# Designing a minibinder against a DUF2703 protein

How can a small protein grip a surface that mixes acidic side chains, aromatic rings and exposed loop backbone? Carboxylates and peptide groups give up water reluctantly, while rings favor nonpolar cover. This is the problem posed by our site on a DUF2703 domain-containing protein from Chloroflexota.

Target sequence: MEKIQFLFIEECPSTEQTWNDLLDCLNILGITIQPERIAIQDDFEAEFHCFQGSPSIKVDGVDLWKRDQAEFHMGYRSYTTPDGLSDRPTQEMLTDQLKLHL

Starting binder, 85 residues: SDIRELIKKTAKASPDDLKDVIEEFFETKLGAKVKSVDVVPFPDGIIVVPVKYIDKDGDNWKALITFVNEDGKLKMVRFRARFEN

Co-folded model of the target and the binder:
């Protein structure tokens, strides 16, 4: 694990909670890598970053919940959580995904 | 043109060599300083290749190149580049 990127659109209401959950997960796991915040501002940036909706987290260039469709645009995504569909991953989901890269 | 030459070089490359072929082309033919090349595969043979580079005039660019791998043969299907500040 060499880099962590947090990708979002400015209007996304889930941004700060997801960011804070990410920071908490990194701290709990003892990961000292500082994640980079990347604000996706247009469809070219979405395509360039292979952005599959706000919010997204990438580790070493790969989205933690990479979808198979190569469709990239400004927009939001859904996460399937134990409590149903959500506009962000749970902290437990983040922790579990980050552990796979240790 | 330069894009036509890149198409020819990448058509002869294996997917494993694609990053190096693109980097060499940008550096040797375009006189660019390559900052990064990522090769991102998707199903149905789709490969997305984002490139960050500095051109010979010192300007920053992002290029986005898309390939389709058909039975081991790469075809470039899209090329876009955008000037960055």
């Amino acid at each position: 694990m060499e880099k962590i990127q947090f990708l979002f659109i400015e209007e996304c209401p889930s941004t700060e909670q997801t960011w804070n959950d990410l920071l908490d997960c990194l701290n709990i796991l003892g990961i000292t890598i500082q994640p980079e915040r990347i604000a996706i501002q247009d469809d070219f940036e979405a395509e360039f970053h292979c952005f599959q909706g706000s919010p997204s987290i990438k580790v070493d260039g790969v989205d933690l919940w990479k979808r198979d469709q190569a469709e990239f645009h400004m927009g939001y995504r859904s996460y399937t959580t134990p409590d149903g569909l959500s506009d962000r991953p749970t902290q437990e989901m983040l922790t579990d995904q980050l552990k796979l890269h240790l | 043109s330069d894009i036509r030459e890149l198409i020819k070089k990448t058509a002869k490359a294996s997917p494993d060599d694609l990053k190096d072929v693109i980097e060499e082309f940008f550096e040797t033919k375009l006189g660019a300083k390559v900052k990064s090349v990522d090769v991102v595969p998707f199903p149905d043979g789709i490969i997305v290749v984002p490139v960050k580079y500095i051109d010979k005039d010192g300007d920053n660019w992002k290029a986005l190149i898309t390939f389709v791998n058909e039975d081991g043969k790469l075809k470039m299907v899209r090329f876009r580049a955008r000037f960055e500040n």

The binder lays four strands against the target's helical residues Phe44, Glu45, Glu47 and Phe48 and nearby loops. All mutations are in the binder, and each mutant is compared with the reference, the best design so far. The structures and the effects on binding are computed predictions, not measurements.

## 1. Lys62Met and Ala63Lys

Predicted binding after Lys62Met and Ala63Lys deteriorates sharply, and no reliable complex emerges. In the reference, binder Lys62 on strand 3 lies against target Phe44 and Phe48 and forms a salt bridge with Glu45, while binder Ala63 only grazes target Phe48. Methionine cannot supply that charge, but either mutation could be responsible.

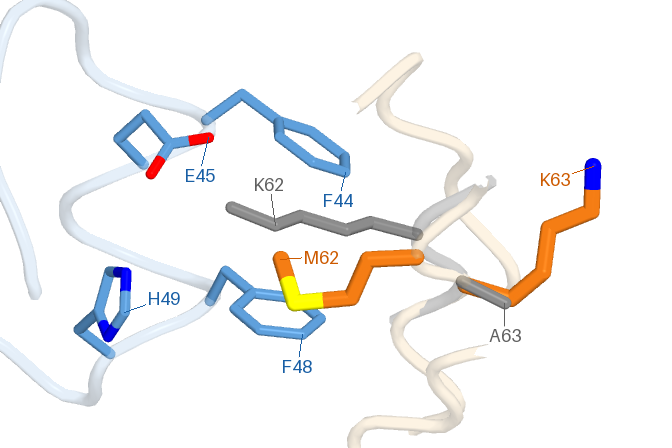
Lys62Met and Ala63Lys laid onto the reference pose near target Phe44, Glu45 and Phe48, with old side chains gray, new ones orange and target residues blue. Throughout, dashed lines are the polar contacts of just the one model drawn; only those that persist from model to model count as bonds in the text.

## 2. Ala63Lys and Leu64Phe

For Ala63Lys with Leu64Phe, predicted binding worsens greatly, leaving the placement uncertain. Binder Leu64 normally rests on target Glu47 and Phe48, where a ring may not fit. Ala63Lys is shared with the previous mutant, which makes it suspect without isolating it.

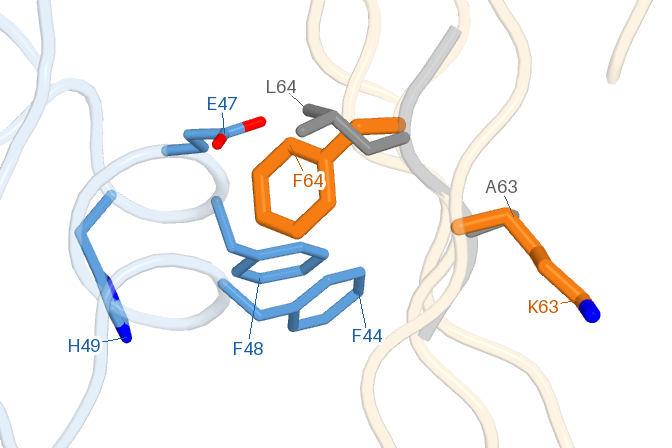
Ala63Lys and Leu64Phe laid onto the reference pose near target Glu47 and Phe48.

## 3. Val40Asn and Arg80Lys

Compared with the reference, the binder carrying Val40Asn and Arg80Lys shows a gain in predicted affinity. On strand 1, Asn40 touches target Cys50 as valine did. On strand 4, Lys80 keeps arginine's packing on target Phe44 and salt bridge to Glu47. These contacts do not explain the gain. Both mutations enter the reference.

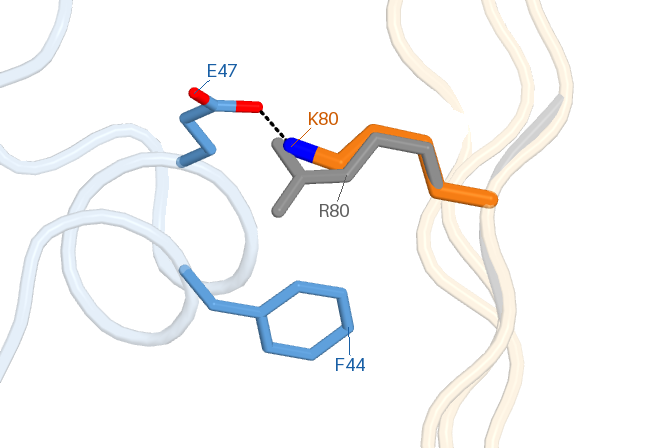
Arg80Lys beside target Phe44 and Glu47.

## 4. Pro50Tyr

With Pro50Tyr, the modelled complex seems more loosely bound. Binder Pro50 on strand 2 sits against target Phe48; tyrosine also reaches Phe44, and the binder shifts. Binder Asp38 and Asn40 now meet target Phe48, with Asn40 hydrogen bonding to its backbone. However, Asn40 leaves target Cys50, and binder Pro41 and Phe42 lose target Lys66. The new contacts apparently do not repay those lost.

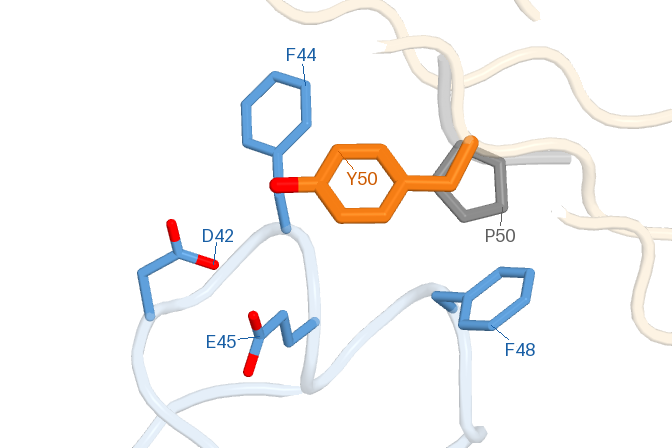
Pro50Tyr near target Phe44 and Phe48, with the old binder laid onto the new pose.

## 5. Arg82Tyr

Carrying Arg82Tyr, the predicted complex appears far less stable and has no dependable geometry. Binder Arg82 on strand 4 covers target Phe44 and forms salt bridges with Asp42 and Glu45. Tyrosine could cover a ring, but it probably leaves these acids uncompensated.

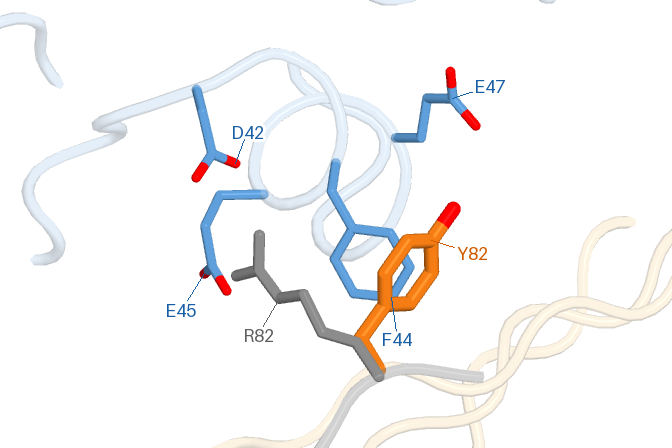
Arg82Tyr laid onto the reference pose near target Asp42, Phe44 and Glu45.

## 6. Arg78Lys

Predicted binding after Arg78Lys remains comparable. Either side chain on strand 4 forms a salt bridge with target Glu47, suggesting that the shape of the cation matters little here. The reference keeps Arg78.

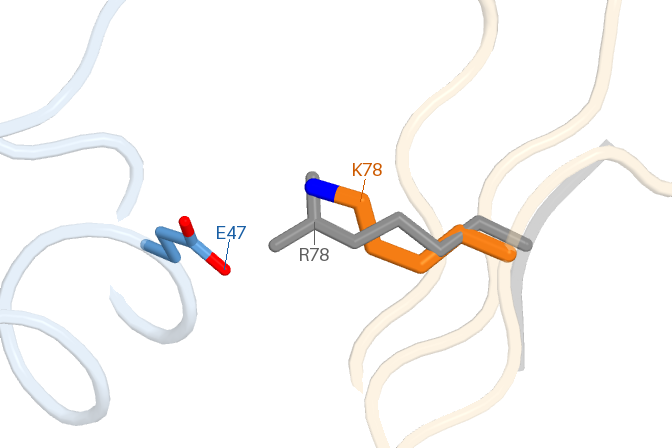
Arg78Lys beside target Glu47.

## 7. Pro50Ile

For Pro50Ile, predicted binding worsens severely, and no arrangement can be trusted. Isoleucine is nonpolar and normally suits strands, yet it does not replace proline against target Phe48. Considering tyrosine too, we infer that this position needs proline's compactness or its backbone constraint.

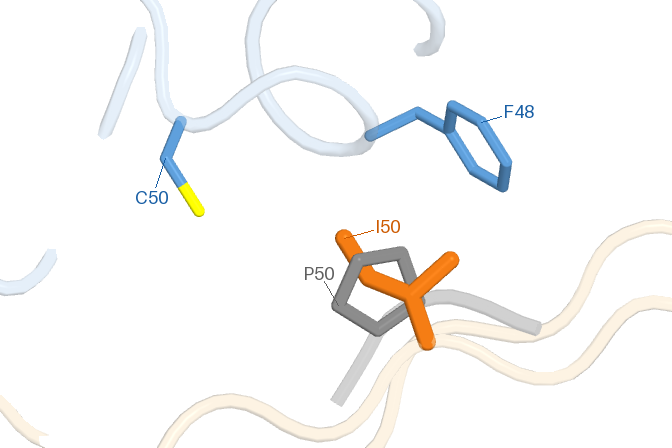
Pro50Ile near target Phe48 and Cys50.

## 8. Ile46Thr

Relative to the reference, the Ile46Thr binder shows a large gain in predicted affinity. Both side chains on strand 2 touch target Ala70, so the difference lies next door. Binder loop residue Asp44 now makes a backbone-to-backbone hydrogen bond with target Asp68, packs against Gln69 and hydrogen bonds to the backbone of Ala70. The smaller threonine plausibly lets the loops approach. This mutant becomes the reference.

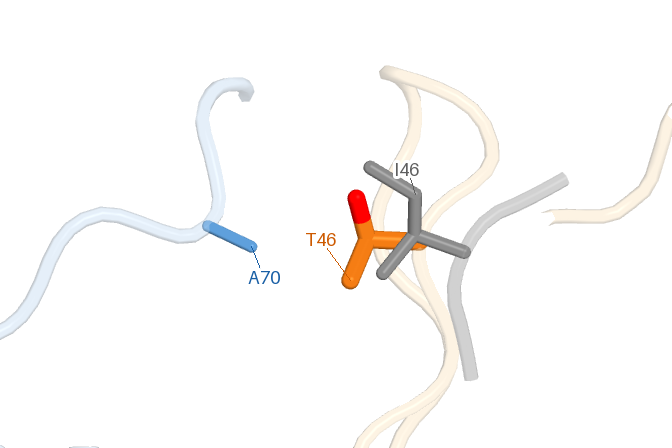
Ile46Thr beside target Ala70.

## 9. Pro43Ala and Ala63Gly

With Pro43Ala and Ala63Gly, the modelled complex seems about as tightly bound. Alanine retains the loop proline's contact with target Asp68 and adds a hydrogen bond between their backbones. Binder position 63 still only skims target Phe48. Glycine may destabilize that strand and offset the new bond, but the effects are not separated. Neither mutation is kept.

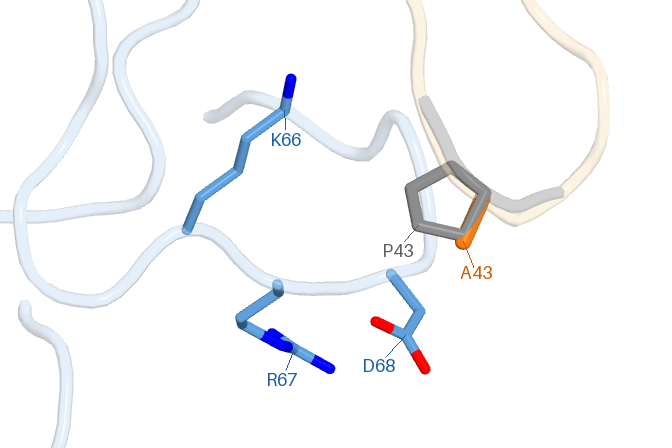
Pro43Ala near target Lys66, Arg67 and Asp68.

## 10. Pro43Gly and Val48Ala

Carrying Pro43Gly and Val48Ala, the predicted complex appears as stable as the reference. Binder Gly43 trades packing on target Asp68 for a backbone hydrogen bond. On strand 2, Ala48 hardly reaches target Cys50 and Phe72, which valine covers, and binder Arg78 loses its salt bridge to target Glu47. Gains and losses may cancel, and the reference stands.

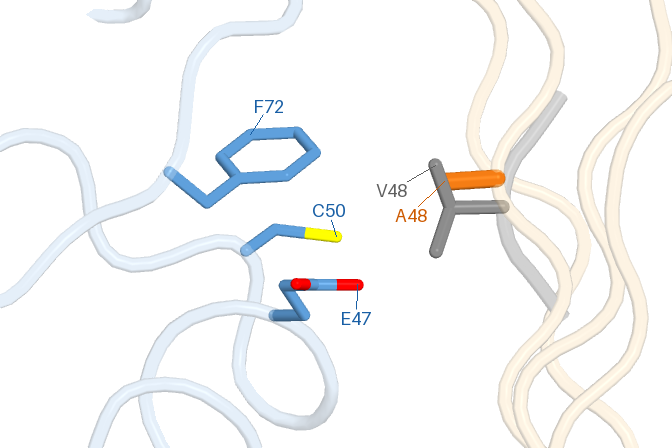
Val48Ala near target Glu47, Cys50 and Phe72.

## 11. Val48Arg

Predicted binding after Val48Arg deteriorates greatly. Arginine hydrogen bonds to the backbone of target Ala70 but gives up valine's packing on Cys50 and Phe72. Binder Pro41 and Phe42 also lose target Lys66, and binder Asp44 loses its backbone bond to target Asp68. A long, charged side chain seems to disrupt this nonpolar patch.

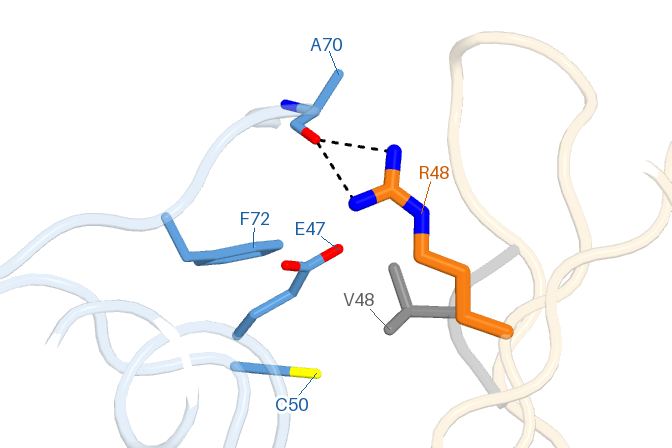
Val48Arg near target Cys50, Ala70 and Phe72.

## 12. Pro43Gly

For Pro43Gly alone, predicted binding improves. Packing against target Asp68 again gives way to a backbone hydrogen bond. Unlike proline, glycine has an amide hydrogen and great conformational freedom, either of which could help the loops pair. The result suggests that Val48Ala masked this benefit in mutant 10. Gly43 joins the reference.

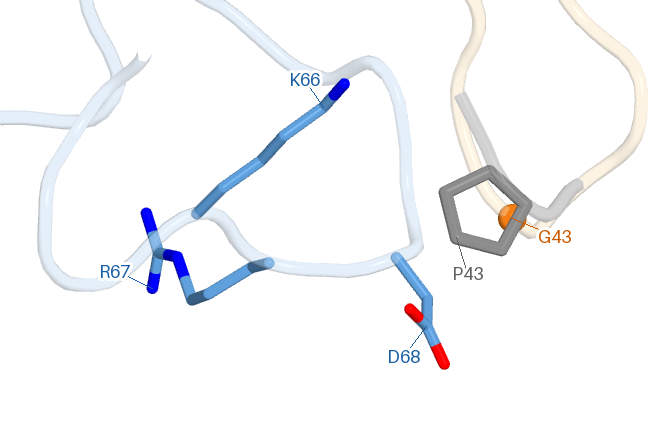
Pro43Gly near target Lys66, Arg67 and Asp68.

## 13. Phe42Leu and Val48Leu

Compared with the reference, the binder carrying Phe42Leu and Val48Leu shows a large loss of predicted affinity. Binder Phe42 on strand 1 spans target Cys50, Lys66, Ala70 and Phe72; leucine keeps only Ala70 and Phe72. Binder Leu48 leaves target Cys50 and Phe72 for Glu47. Although binder Asp44 gains packing on target Ala70, the backbone bonds to target Lys66 and Asp68 disappear. Nonpolar character evidently needs the appropriate shape.

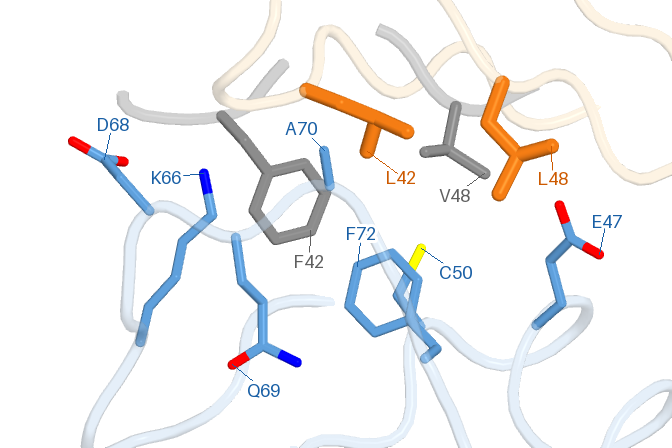
Phe42Leu and Val48Leu near target Glu47, Cys50, Lys66, Ala70 and Phe72.

## 14. Thr46Glu and Leu64Tyr

With Thr46Glu and Leu64Tyr, the modelled complex seems far more loosely bound, with no credible docking. Glutamate brings length and charge to the position facing target Ala70. Tyrosine adds bulk where binder Leu64 fits against target Phe44, Glu47 and Phe48. Either could be the cause.

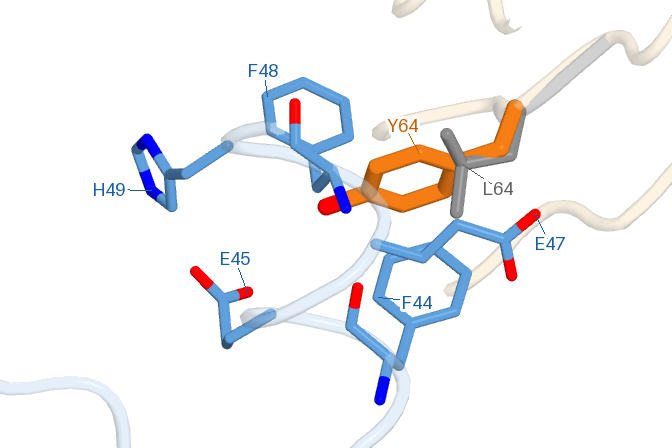
Leu64Tyr laid onto the reference pose near target Phe44, Glu47 and Phe48.

## 15. Val48Arg with Gly43 in place

Carrying Val48Arg, now alongside Gly43, the predicted complex appears much less stable than the reference. Here arginine retains contact with target Cys50 and Phe72 while bonding to the Ala70 backbone. However, binder Thr46 loses target Ala70, and binder Leu64 loses target Phe44 and Phe48. In both backgrounds, accommodating arginine seems to cost contacts elsewhere.

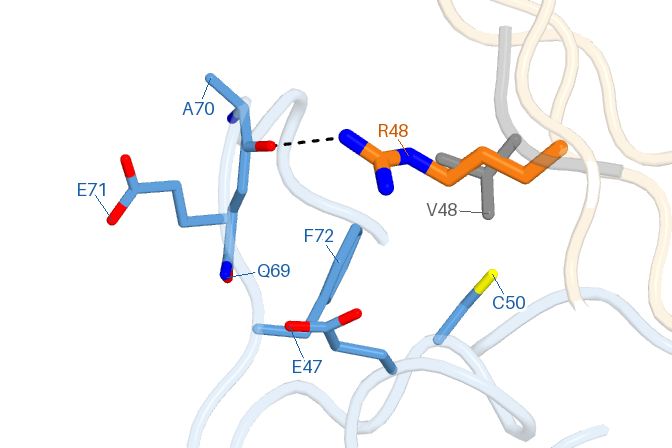
Val48Arg near target Cys50, Ala70 and Phe72.

## 16. Phe42Leu

Predicted binding after Phe42Leu alone deteriorates sharply, so this mutation could account for mutant 13. Leucine again loses target Cys50 and Lys66. Binder Gly43 and Asp44 lose their backbone bonds to target Asp68, and Asp44 leaves target Gln69. The broad ring probably positions the binder loop that follows it.

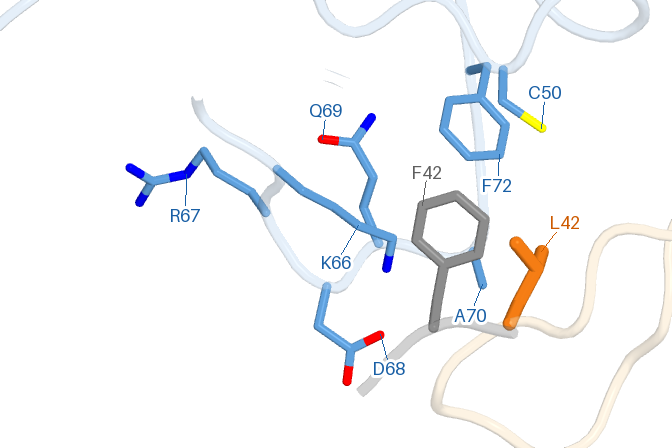
Phe42Leu near target Cys50, Lys66, Asp68, Ala70 and Phe72.

## 17. Asp44Thr and Arg82Leu

For Asp44Thr with Arg82Leu, predicted binding worsens greatly, and the placement is unresolved. Threonine alters the binder residue that engages target Asp68, Gln69 and Ala70. Leucine removes the charge facing target Asp42 and Glu45. The latter recalls mutant 5, but the individual contributions are unknown.

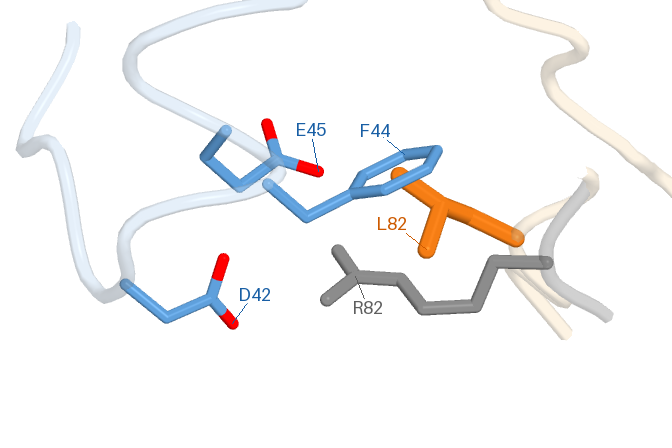
Arg82Leu laid onto the reference pose near target Asp42, Phe44 and Glu45.

## 18. Lys80Arg

Relative to the reference, the Lys80Arg binder shows essentially no change in predicted affinity. Both cations lie on target Phe44 and pair with Glu47. This reversal points to Val40Asn as the likelier source of the gain in mutant 3, although the background has since changed. Lys80 stays.

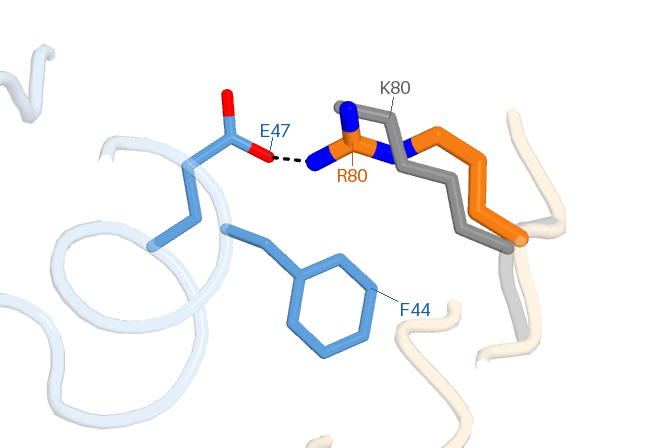
Lys80Arg beside target Phe44 and Glu47.

## 19. Arg82Glu

With Arg82Glu, the modelled complex seems far more loosely bound, and no convincing pose is found. A carboxylate replaces the cation that paired with target Asp42 and Glu45, presumably turning attraction into repulsion. Every replacement tried here removes the positive charge, and each such mutant fares poorly.

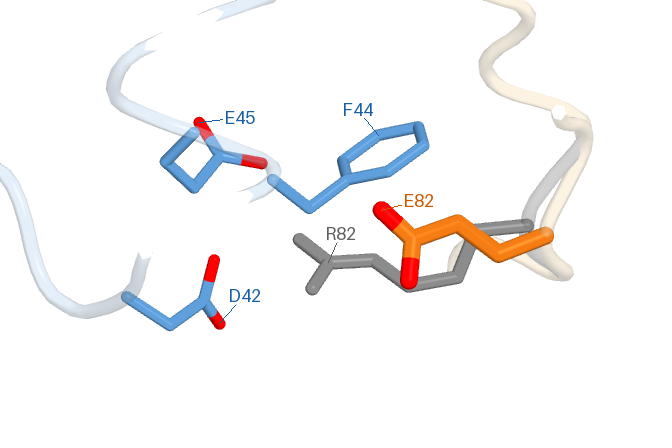
Arg82Glu laid onto the reference pose near target Asp42, Phe44 and Glu45.

## What this target wants from a binder

The best design is mutant 12, which carries Val40Asn, Pro43Gly, Ile46Thr and Arg80Lys. Its interface is modelled with confidence, and its predicted binding is far better than that of the starting binder.

Final sequence: SDIRELIKKTAKASPDDLKDVIEEFFETKLGAKVKSVDVNPFGDGTIVVPVKYIDKDGDNWKALITFVNEDGKLKMVRFKARFEN

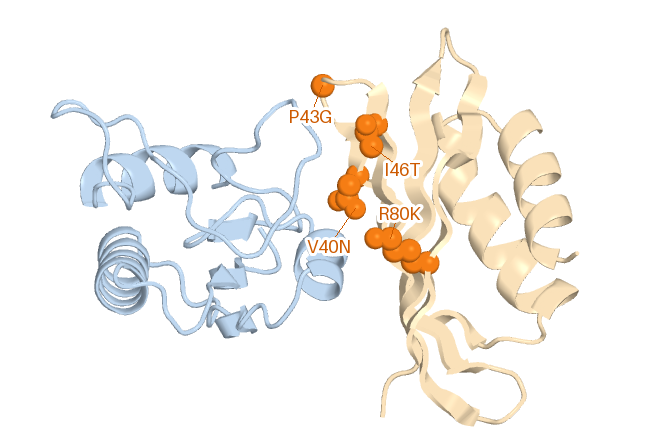
The final complex, with the target pale blue, the binder pale orange and side chains that differ from the start as orange spheres.

At the target's acidic helical face, the predictions favor long cations that cover rings while reaching carboxylates. Binder Arg82 serves target Asp42, Glu45 and Phe44, and either lysine or arginine suits binder positions 78 and 80 near target Glu47. Binder Pro50 is preferred against target Phe48. Binder Lys62 and Leu64 also cover the target's rings, though they were changed only alongside other mutations.

Around target Cys50 and Phe72, the predictions favor the binder's aromatic Phe42 and compact Val48, probably helped by Asn40. At the target loop from Lys66 to Ala70, they favor close backbone pairing through binder Pro41, Gly43 and Asp44, with a small threonine at binder position 46.

In the binder, they argue against removing the charge at 82, replacing the ring at 42 with leucine, placing arginine at 48 or enlarging 50. A new contact appears worthwhile only when the surrounding ones survive.